# A nanobody interface with a SHIRT domain-containing protein

The target was a SHIRT domain-containing protein from Bacillota.

Target sequence: DGKNEHVVGTWVFTKDEEYKVTHEFKSGTAGKELPKEVKALLPADQTGKKDGEKVTPTQPEKTEVPVKGGKWVFKNYDKKDATIDKADEHFVGTWVFEEDKTPEPEKEYKVTHDFKSGTAGKELPKEVKALL

Starting nanobody, numbered sequentially along the chain: QVQLQESGGGLVQAGGSLRLSCAVSGSSVSDLFLDWYRQAPGKQRELVASLNTEGYTLYADSVKGRFTITRDNAKNTVYLQMNSLKPEDTAVYYCHALEMNYDGSLPIKRYWGQGTQVTVSS

Co-folded model of the target and the binder:
């Protein structure tokens, strides 16, 4: 019977699967949890990735975050790159806490004493405005 | 939607002082992760100072002890007070802000000002 085999032509037209790159942050400092300011720097998923595509993780917008007593510093992701192999790729970034050398924390509105300002506009040094 | 407008740049002699201002609209300065960056001719843009939403600060080593970042919530303005200025502080200074999003619906939005020139003569 002279029926054409359309099966091969029809079967090869399929939409490719799409994959994504996801990110996660963890603390590299024992006993210290990541603060909200570091967590908020987590990069968005990269979407629309194809099988066989080489991917790299998105770097955080900031690599240093000041907090009480020191700063958090981004070190690296668990791998530099990956190749999509029919699955999403996941990168885990490590942040570490670096303690200040000095014993005093730095804060914009640090109060120097129980000094009440009666002036309008809060024009005392930067440490006073929010603590009166 | 957030907009940043720098002002206060200019020419100043070495050892002098200058205060840069960055007026913010579209959000409160207390809700933003605020920075000053600078870029000298032929160099990469570098972070100068950061101020997180809780008021803690970070400074580049080259400016620590000389520069101070602050904000004024009533004026919705962030400042960079620059003291003991040196010729190597000559650069365009940029205000920068990150709009923090804690609910897991990334992405983070970032905003730049237009920059203000600071020139320190010897």
């Amino acid at each position: 019977d002279g029926k054409n085999e359309h099966v091969v032509g029809t079967w090869v037209f399929t939409k490719d699967e799409e994959y994504k790159v996801t990110h996660e942050f963890k603390s590299g400092t024992a006993g210290k949890e990541l603060p909200k300011e570091v967590k908020a720097l987590l990069p968005a998923d990269q979407t629309g990735k194809k099988d066989g595509e080489k991917v790299t993780p998105t770097q955080p917008e900031k690599t240093e975050v000041p907090v009480k007593g020191g700063k958090w510093v981004f070190k690296n992701y668990d791998k530099k790159d990956a190749t999509i192999d029919k699955a999403d790729e996941h990168f885990v970034g490590t942040w570490v806490f670096e303690e200040d050398k000095t014993p005093e924390p730095e804060k914009e509105y640090k109060v120097t004493h129980d000094f009440k300002s009666g002036t309008a506009g809060k024009e005392l040094p930067k440490e006073v405005k929010a603590l009166l | 939607q957030v907009q940043l407008q720098e002002s206060g740049g200019g020419l100043v002699q070495a050892g002098g002082s200058l205060r840069l201002s960055c007026a913010v609209s579209g959000s409160s300065v207390s809700d933003l992760f605020l920075d000053w960056y600078r870029q000298a001719p032929g160099k990469q843009r570098e972070l100068v100072a950061s101020l997180n939403t809780e008021g803690y600060t970070l400074y580049a080593d080259s400016v620590k002890g000389r520069f101070t970042i602050t904000r004024d919530n009533a004026k919705n303005t962030v400042y960079l007070q620059m003291n003991s200025l040196k010729p190597e502080d000559t650069a365009v200074y940029y205000c920068h802000a990150l709009e923090m999003n804690y609910d897991g619906s990334l992405p983070i939005k970032r905003y730049w000002g237009q920059g203000t020139q600071v020139t320190v003569s010897s």

All structures and binding changes reported here were predicted by a computational model, and none was observed experimentally.

## The CDR2 face

The first trial introduced S50K in the binder's CDR2, where the serine only grazed target K62. The variant was predicted to bind far less tightly than the starting design, and it could not be placed reliably on the target. A long, positively charged side chain beside K62 probably brought both crowding and repulsion.

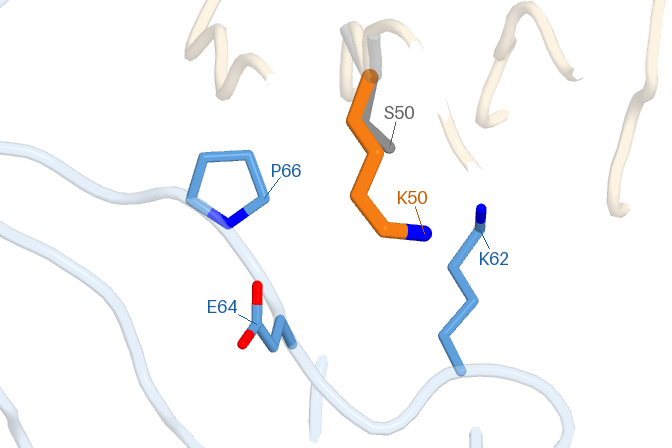
S50K near target K62, E64 and P66, with the old side chain gray, the new one orange and target residues blue, as in the other close-ups. Dashes in these pictures mark polar contacts in a single prediction; the text goes by what most predictions agree on, which may be fewer bonds.

The second trial examined L58E, replacing a CDR2 leucine that rested against E64 and P66 on a target strand. Predicted binding was greatly diminished, and no dependable pose emerged. Glutamate presumably gave up nonpolar contact with the proline while bringing a negative charge close to E64.

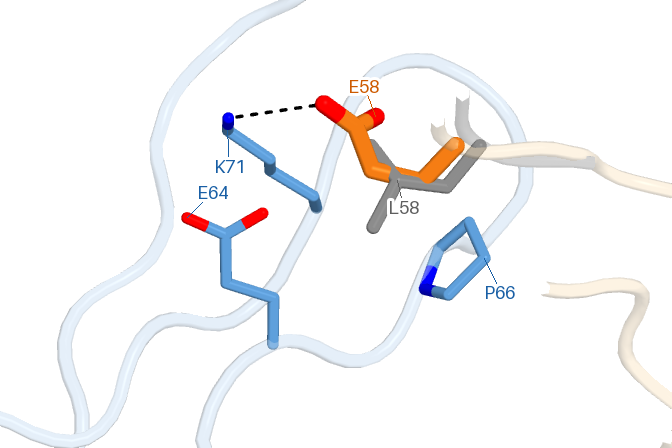
L58E with target E64, P66 and K71.

The third trial combined Y56L and M100L. Binder Y56 lay along target P66, V67 and K68, while M100, in CDR3, met E37 and A40 on the target helix. With both changes made, binding was expected to be poorer, and the pose became uncertain. Leucine has neither the flat ring of tyrosine nor the flexible reach of methionine, so either change could have been responsible.

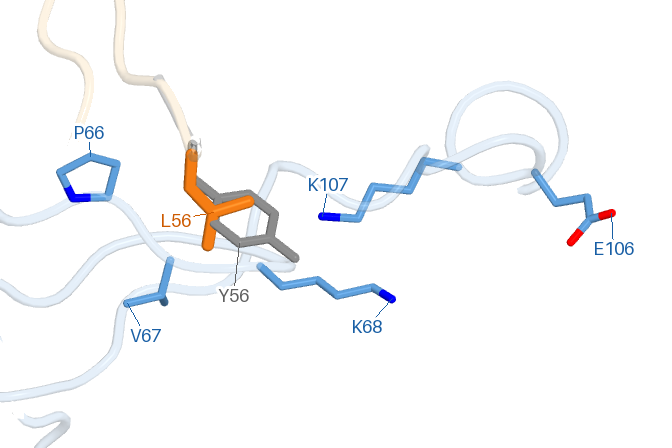
Y56L near target P66, V67 and K68.

The fourth trial made T53N at a CDR2 threonine that hydrogen-bonded to target E37. In short, the prediction was worse binding, again without a settled pose. Asparagine can also donate hydrogen bonds, but its amide sits farther from the backbone and may not have reproduced the geometry of the threonine hydroxyl. The starting sequence remained the best design so far.

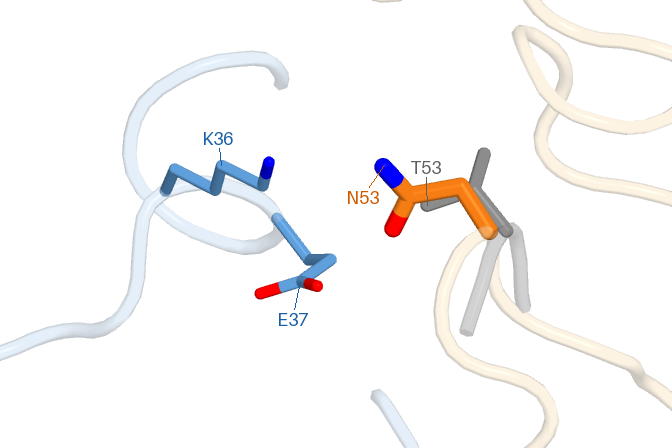
T53N beside target K36 and E37.

## The CDR3 loop and the charged contacts

The fifth trial assessed G104R and S105T, at CDR3 positions that had no stable contact with the target. The variant was predicted to outperform the starting design, and both changes were kept. R104 lay against target L42 and formed a main-chain hydrogen bond with the backbone of D45, while T105 brushed A44. Elsewhere, binder E54 came against target K36, and binder I108 exchanged contact with A40 for E61. Extending the interface onto the target loop after the helix was a plausible source of the gain, although the two changes were not separated.

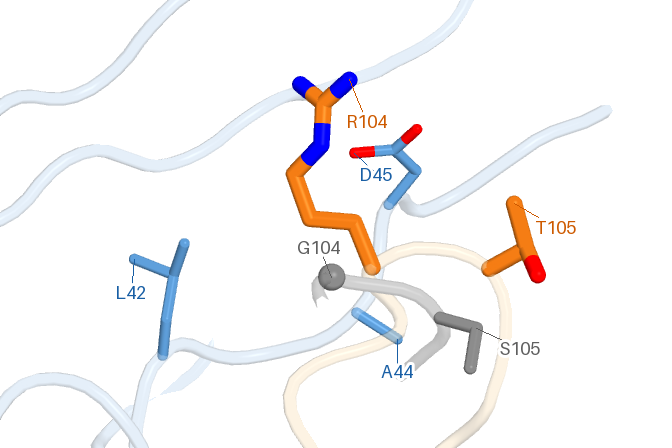
G104R and S105T with target L42, A44 and D45.

The sixth trial paired D35N with E54H. Binder D35, in CDR1, formed a salt bridge with target K62, and binder E54 formed one with K36 while lying near the like charge of E37. The modelled complex bound far less tightly than the best design so far and had no reliable pose. Losing acidic partners for both lysines probably outweighed any relief of repulsion at E37, but the cost of each change was unknown.

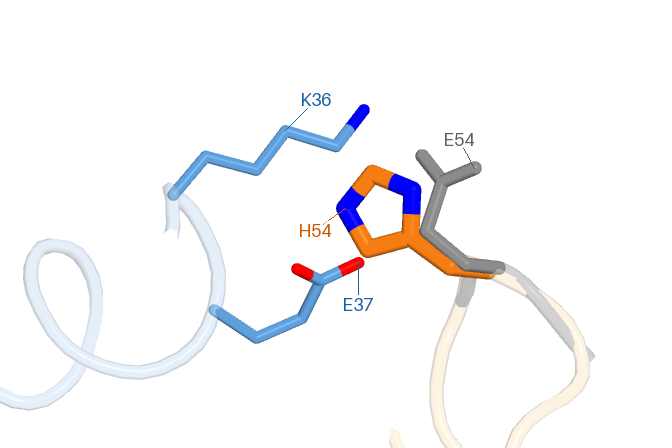
E54H beside target K36 and E37.

The seventh trial examined N52F. This CDR2 asparagine touched target E37 and hydrogen-bonded to the backbone of P66. Predicted binding was enhanced, and the change was carried forward. The phenylalanine gave up that hydrogen bond but contacted E37, K62, V65 and P66, apparently filling the space between helix and strand. New hydrogen bonds joined the backbone of binder T53 to E37, binder Y56 to the backbone of K68, and the backbones of binder N101 and target A40. Binder E54 no longer sat close to the charge of E37, though it lost its packing against K36, as binder L98 did against K62.

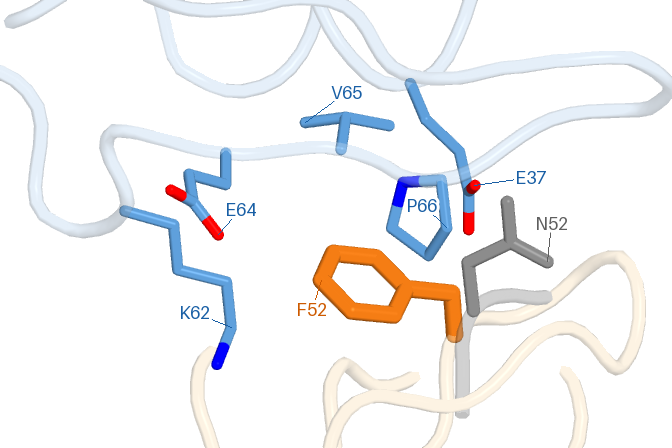
N52F among target E37, K62, E64, V65 and P66.

The eighth trial made Y102G in CDR3. The tyrosine had touched target K36 and A40 in the starting design but had no persistent contact at this stage. With glycine there, binding was expected to be much poorer, and the model found no convincing pose. The contacts did not explain this loss, though glycine may have made the loop too flexible.

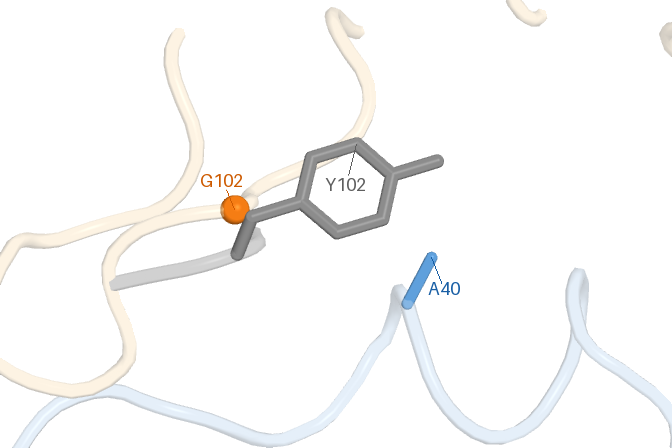
Y102G near target A40.

The ninth trial introduced K109P, at another CDR3 position without a stable target contact. Here the prediction was better binding, and the proline was retained. It made no steady contact either, but the pose shifted. Binder Y102 settled against target K39 and A40, and binder I108 against L41, while binder N101 lost its hydrogen bonds to the backbone of A40 and L42. Proline restricts the main chain, so it may have acted indirectly by holding CDR3 in a shape suited to the helix.

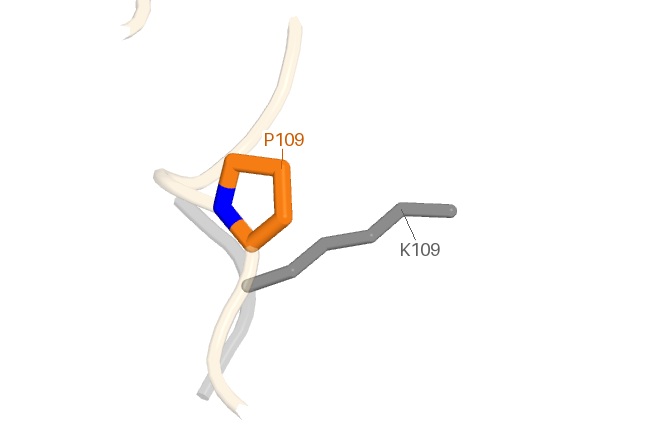
K109P, with no target residue close enough to be drawn.

## Contacts along the helix and strand

The tenth trial assessed T53V, Y102R and R110Y together. Binder T53 hydrogen-bonded to target E37 through both side chain and backbone. Y102 lay on K39 and A40 and bonded to the backbone of K36, and R110, in CDR3, formed a salt bridge with target E61. The variant was predicted to fall far short of the best design so far, with no trustworthy pose. It had lost a hydroxyl and a salt bridge and placed a positive charge near target lysines, and any of these could have contributed.

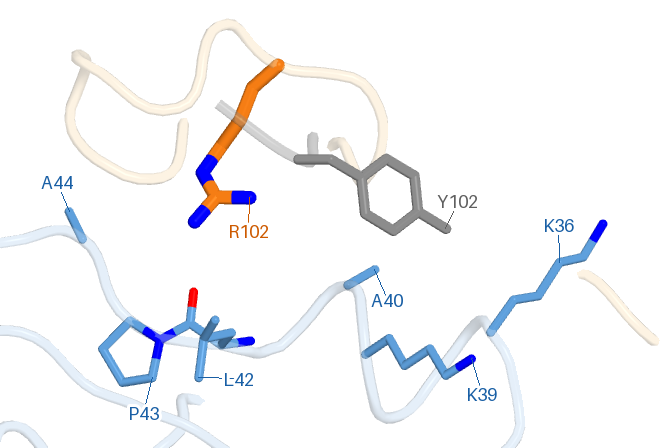
Y102R near target K36, K39 and A40.

The eleventh trial made F52L, replacing the ring that contacted target E37, K62, V65 and P66. The variant was predicted to bind far less tightly, and its placement was uncertain. Since phenylalanine was favored over both asparagine and leucine, hydrophobicity alone seemed insufficient, and the site probably called for the size and flatness of a ring.

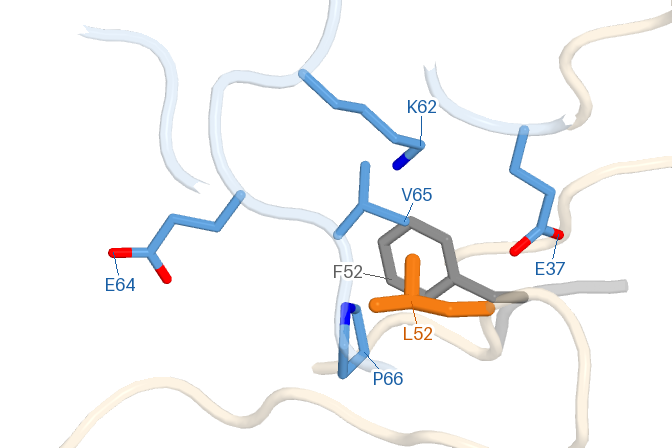
F52L among target E37, K62, E64, V65 and P66.

The twelfth trial examined T53K, again at the threonine bonded to target E37. Computed binding was sharply diminished, and no clear pose was obtained. Although lysine might have paired with E37, it was probably too long for this close contact and may have been repelled by target K36. As with asparagine, a larger polar group did not substitute for the short hydroxyl side chain.

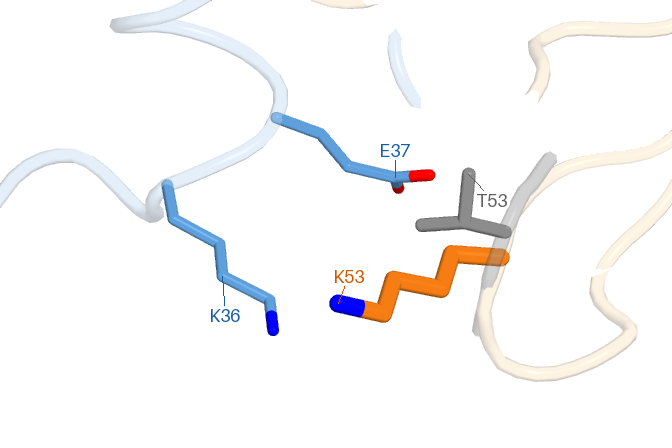
T53K beside target K36 and E37.

The thirteenth trial introduced F33V in CDR1, where the ring lay against target E37, A40, L41 and K62. With valine, binding was expected to be poorer. The smaller residue only skimmed K62, and the binder moved. Binder L47, P107 and I108 gained contacts with target K62, A44 and A40, respectively, but the backbone bond from T53 to E37 disappeared, as did the contacts of L98 with E61 and Y102 with K39. Valine was apparently too short to bridge the helix and K62.

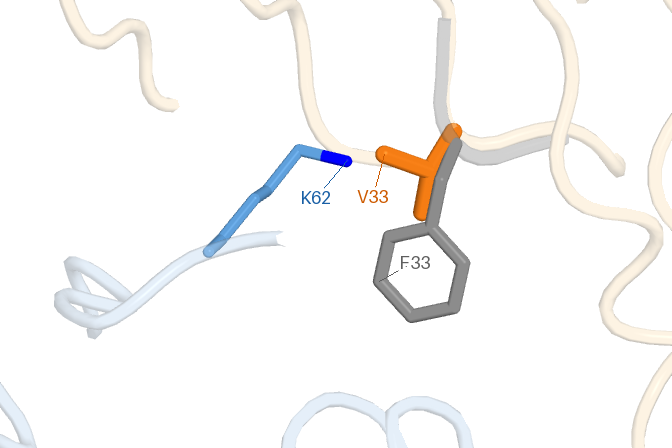
F33V with target K62.

The fourteenth trial made R104L. The binder's arginine rested on target L42, hydrogen-bonded to the backbone of K39 and paired its main chain with that of D45. The prediction, in brief, was much worse binding, with the pose unresolved. Leucine could in principle have kept the nonpolar and main-chain contacts, so the loss suggested that the arginine's reach and polar tip mattered.

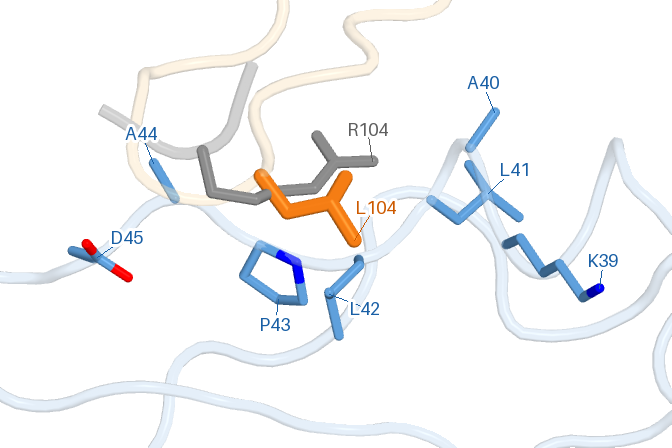
R104L beside the target segment from K39 to D45.

The fifteenth trial assessed Y56H. The binder's tyrosine covered target P66, V67 and K68 and hydrogen-bonded to the backbone of K68. The variant was predicted to underperform the best design so far by a wide margin. Histidine touched the same residues but lacked the hydrogen bond. That bond and the larger ring probably both helped, consistent with the earlier result for the variant containing Y56L.

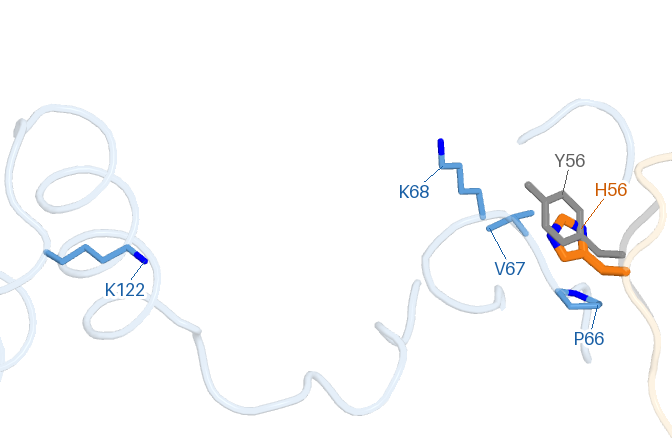
Y56H against target P66, V67 and K68.

## The margins of the interface

The sixteenth trial combined L34M, L106Y and I108N. Binder L34, in CDR1, had no lasting target contact, while in CDR3, L106 grazed target A44 and I108 lay against L41. The modelled complex bound more tightly than the best design so far, and all three changes were kept. M34 remained out of contact and Y106 still only brushed A44, but N108 hydrogen-bonded to the backbone of A40, and binder P107 came to rest on A44. The new hydrogen bond offered a plausible explanation, though no variant isolated it.

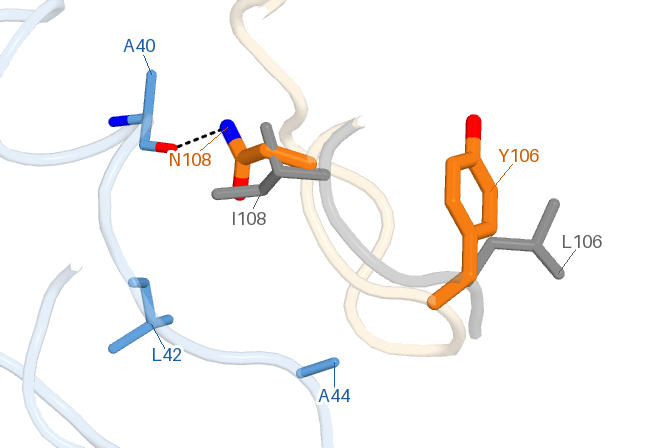
I108N and L106Y with target A40, L42 and A44.

The seventeenth trial examined T53S, L58S and Y106G. Binder T53 bonded to target E37, L58 lay on E64 and P66, and Y106 lightly touched A44. Predicted binding was greatly diminished. S53 kept a hydrogen bond to E37 but not the one from its backbone, and S58 and G106 made no stable contact. In the shifted pose, binder L47, L98 and P107 gained contacts with target K62, A40 and P43, respectively, while L98 left E61, M100 left A40 and Y102 lost its bond to K36. Losing the leucine's packing was a likely contributor, in keeping with L58E, but the individual effects were not resolved.

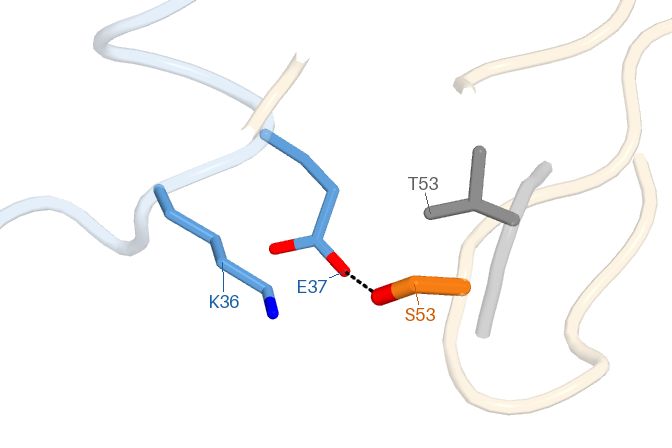
T53S beside target K36 and E37.

The eighteenth trial made S28T, at a CDR1 serine with no steady target contact. Binding was expected to be comparable, and the change was not kept. The threonine also stayed clear of the target, which probably left its added methyl group with little to affect.

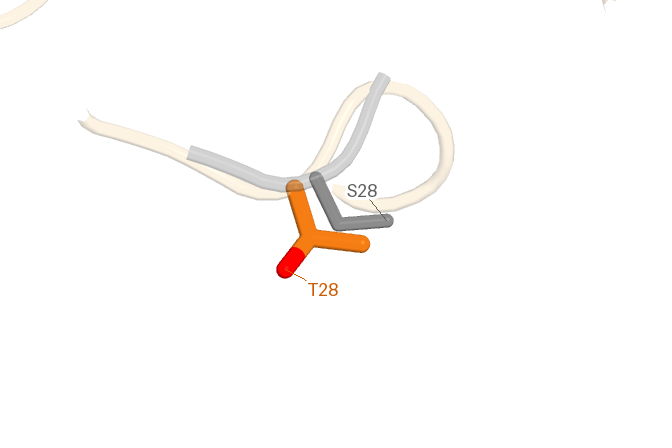
S28T, with no target residue close enough to be drawn.

## What the target favored in a binder

The best design overall came from the sixteenth trial and carried L34M, N52F, G104R, S105T, L106Y, I108N and K109P. It was predicted to bind far better than the starting nanobody, and its interface was modelled with confidence.

Final sequence: QVQLQESGGGLVQAGGSLRLSCAVSGSSVSDLFMDWYRQAPGKQRELVASLFTEGYTLYADSVKGRFTITRDNAKNTVYLQMNSLKPEDTAVYYCHALEMNYDRTYPNPRYWGQGTQVTVSS

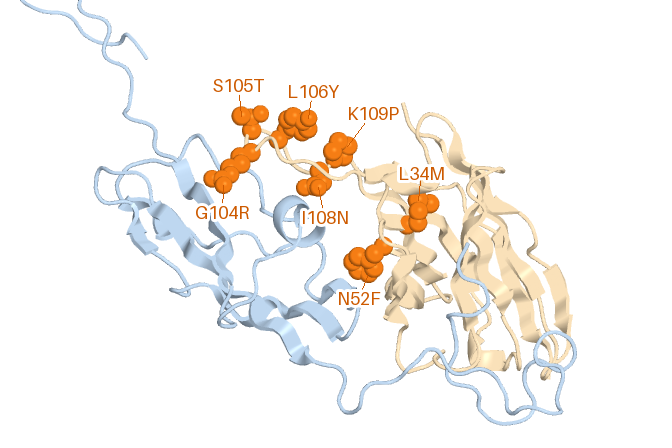
The whole final complex, with the target pale blue, the binder pale orange and the side chains that differ from the start as orange spheres.

The predictions favored aromatic rings at binder positions 33 and 52, spanning the target helix and the surface around K62. Along the target strand, they favored tyrosine at 56, able to reach the backbone of K68, and leucine at 58 against P66. Threonine suited position 53 beside target E37. The binder's D35, E54 and R110 complemented target K62, K36 and E61, although these salt bridges were only tested in combined changes.

In CDR3, the favored arrangement placed M100 and Y102 on the helix, arginine at 104 against the following loop, and proline at 109, probably to shape the binder's backbone. Asparagine at 108, bonded to target A40, belonged to a favorable combination. The predictions argued against shrinking the aromatic residues, lengthening the side chain at 53, introducing glycine at 102 or leucine at 104, and placing like charges beside target K62 or E64.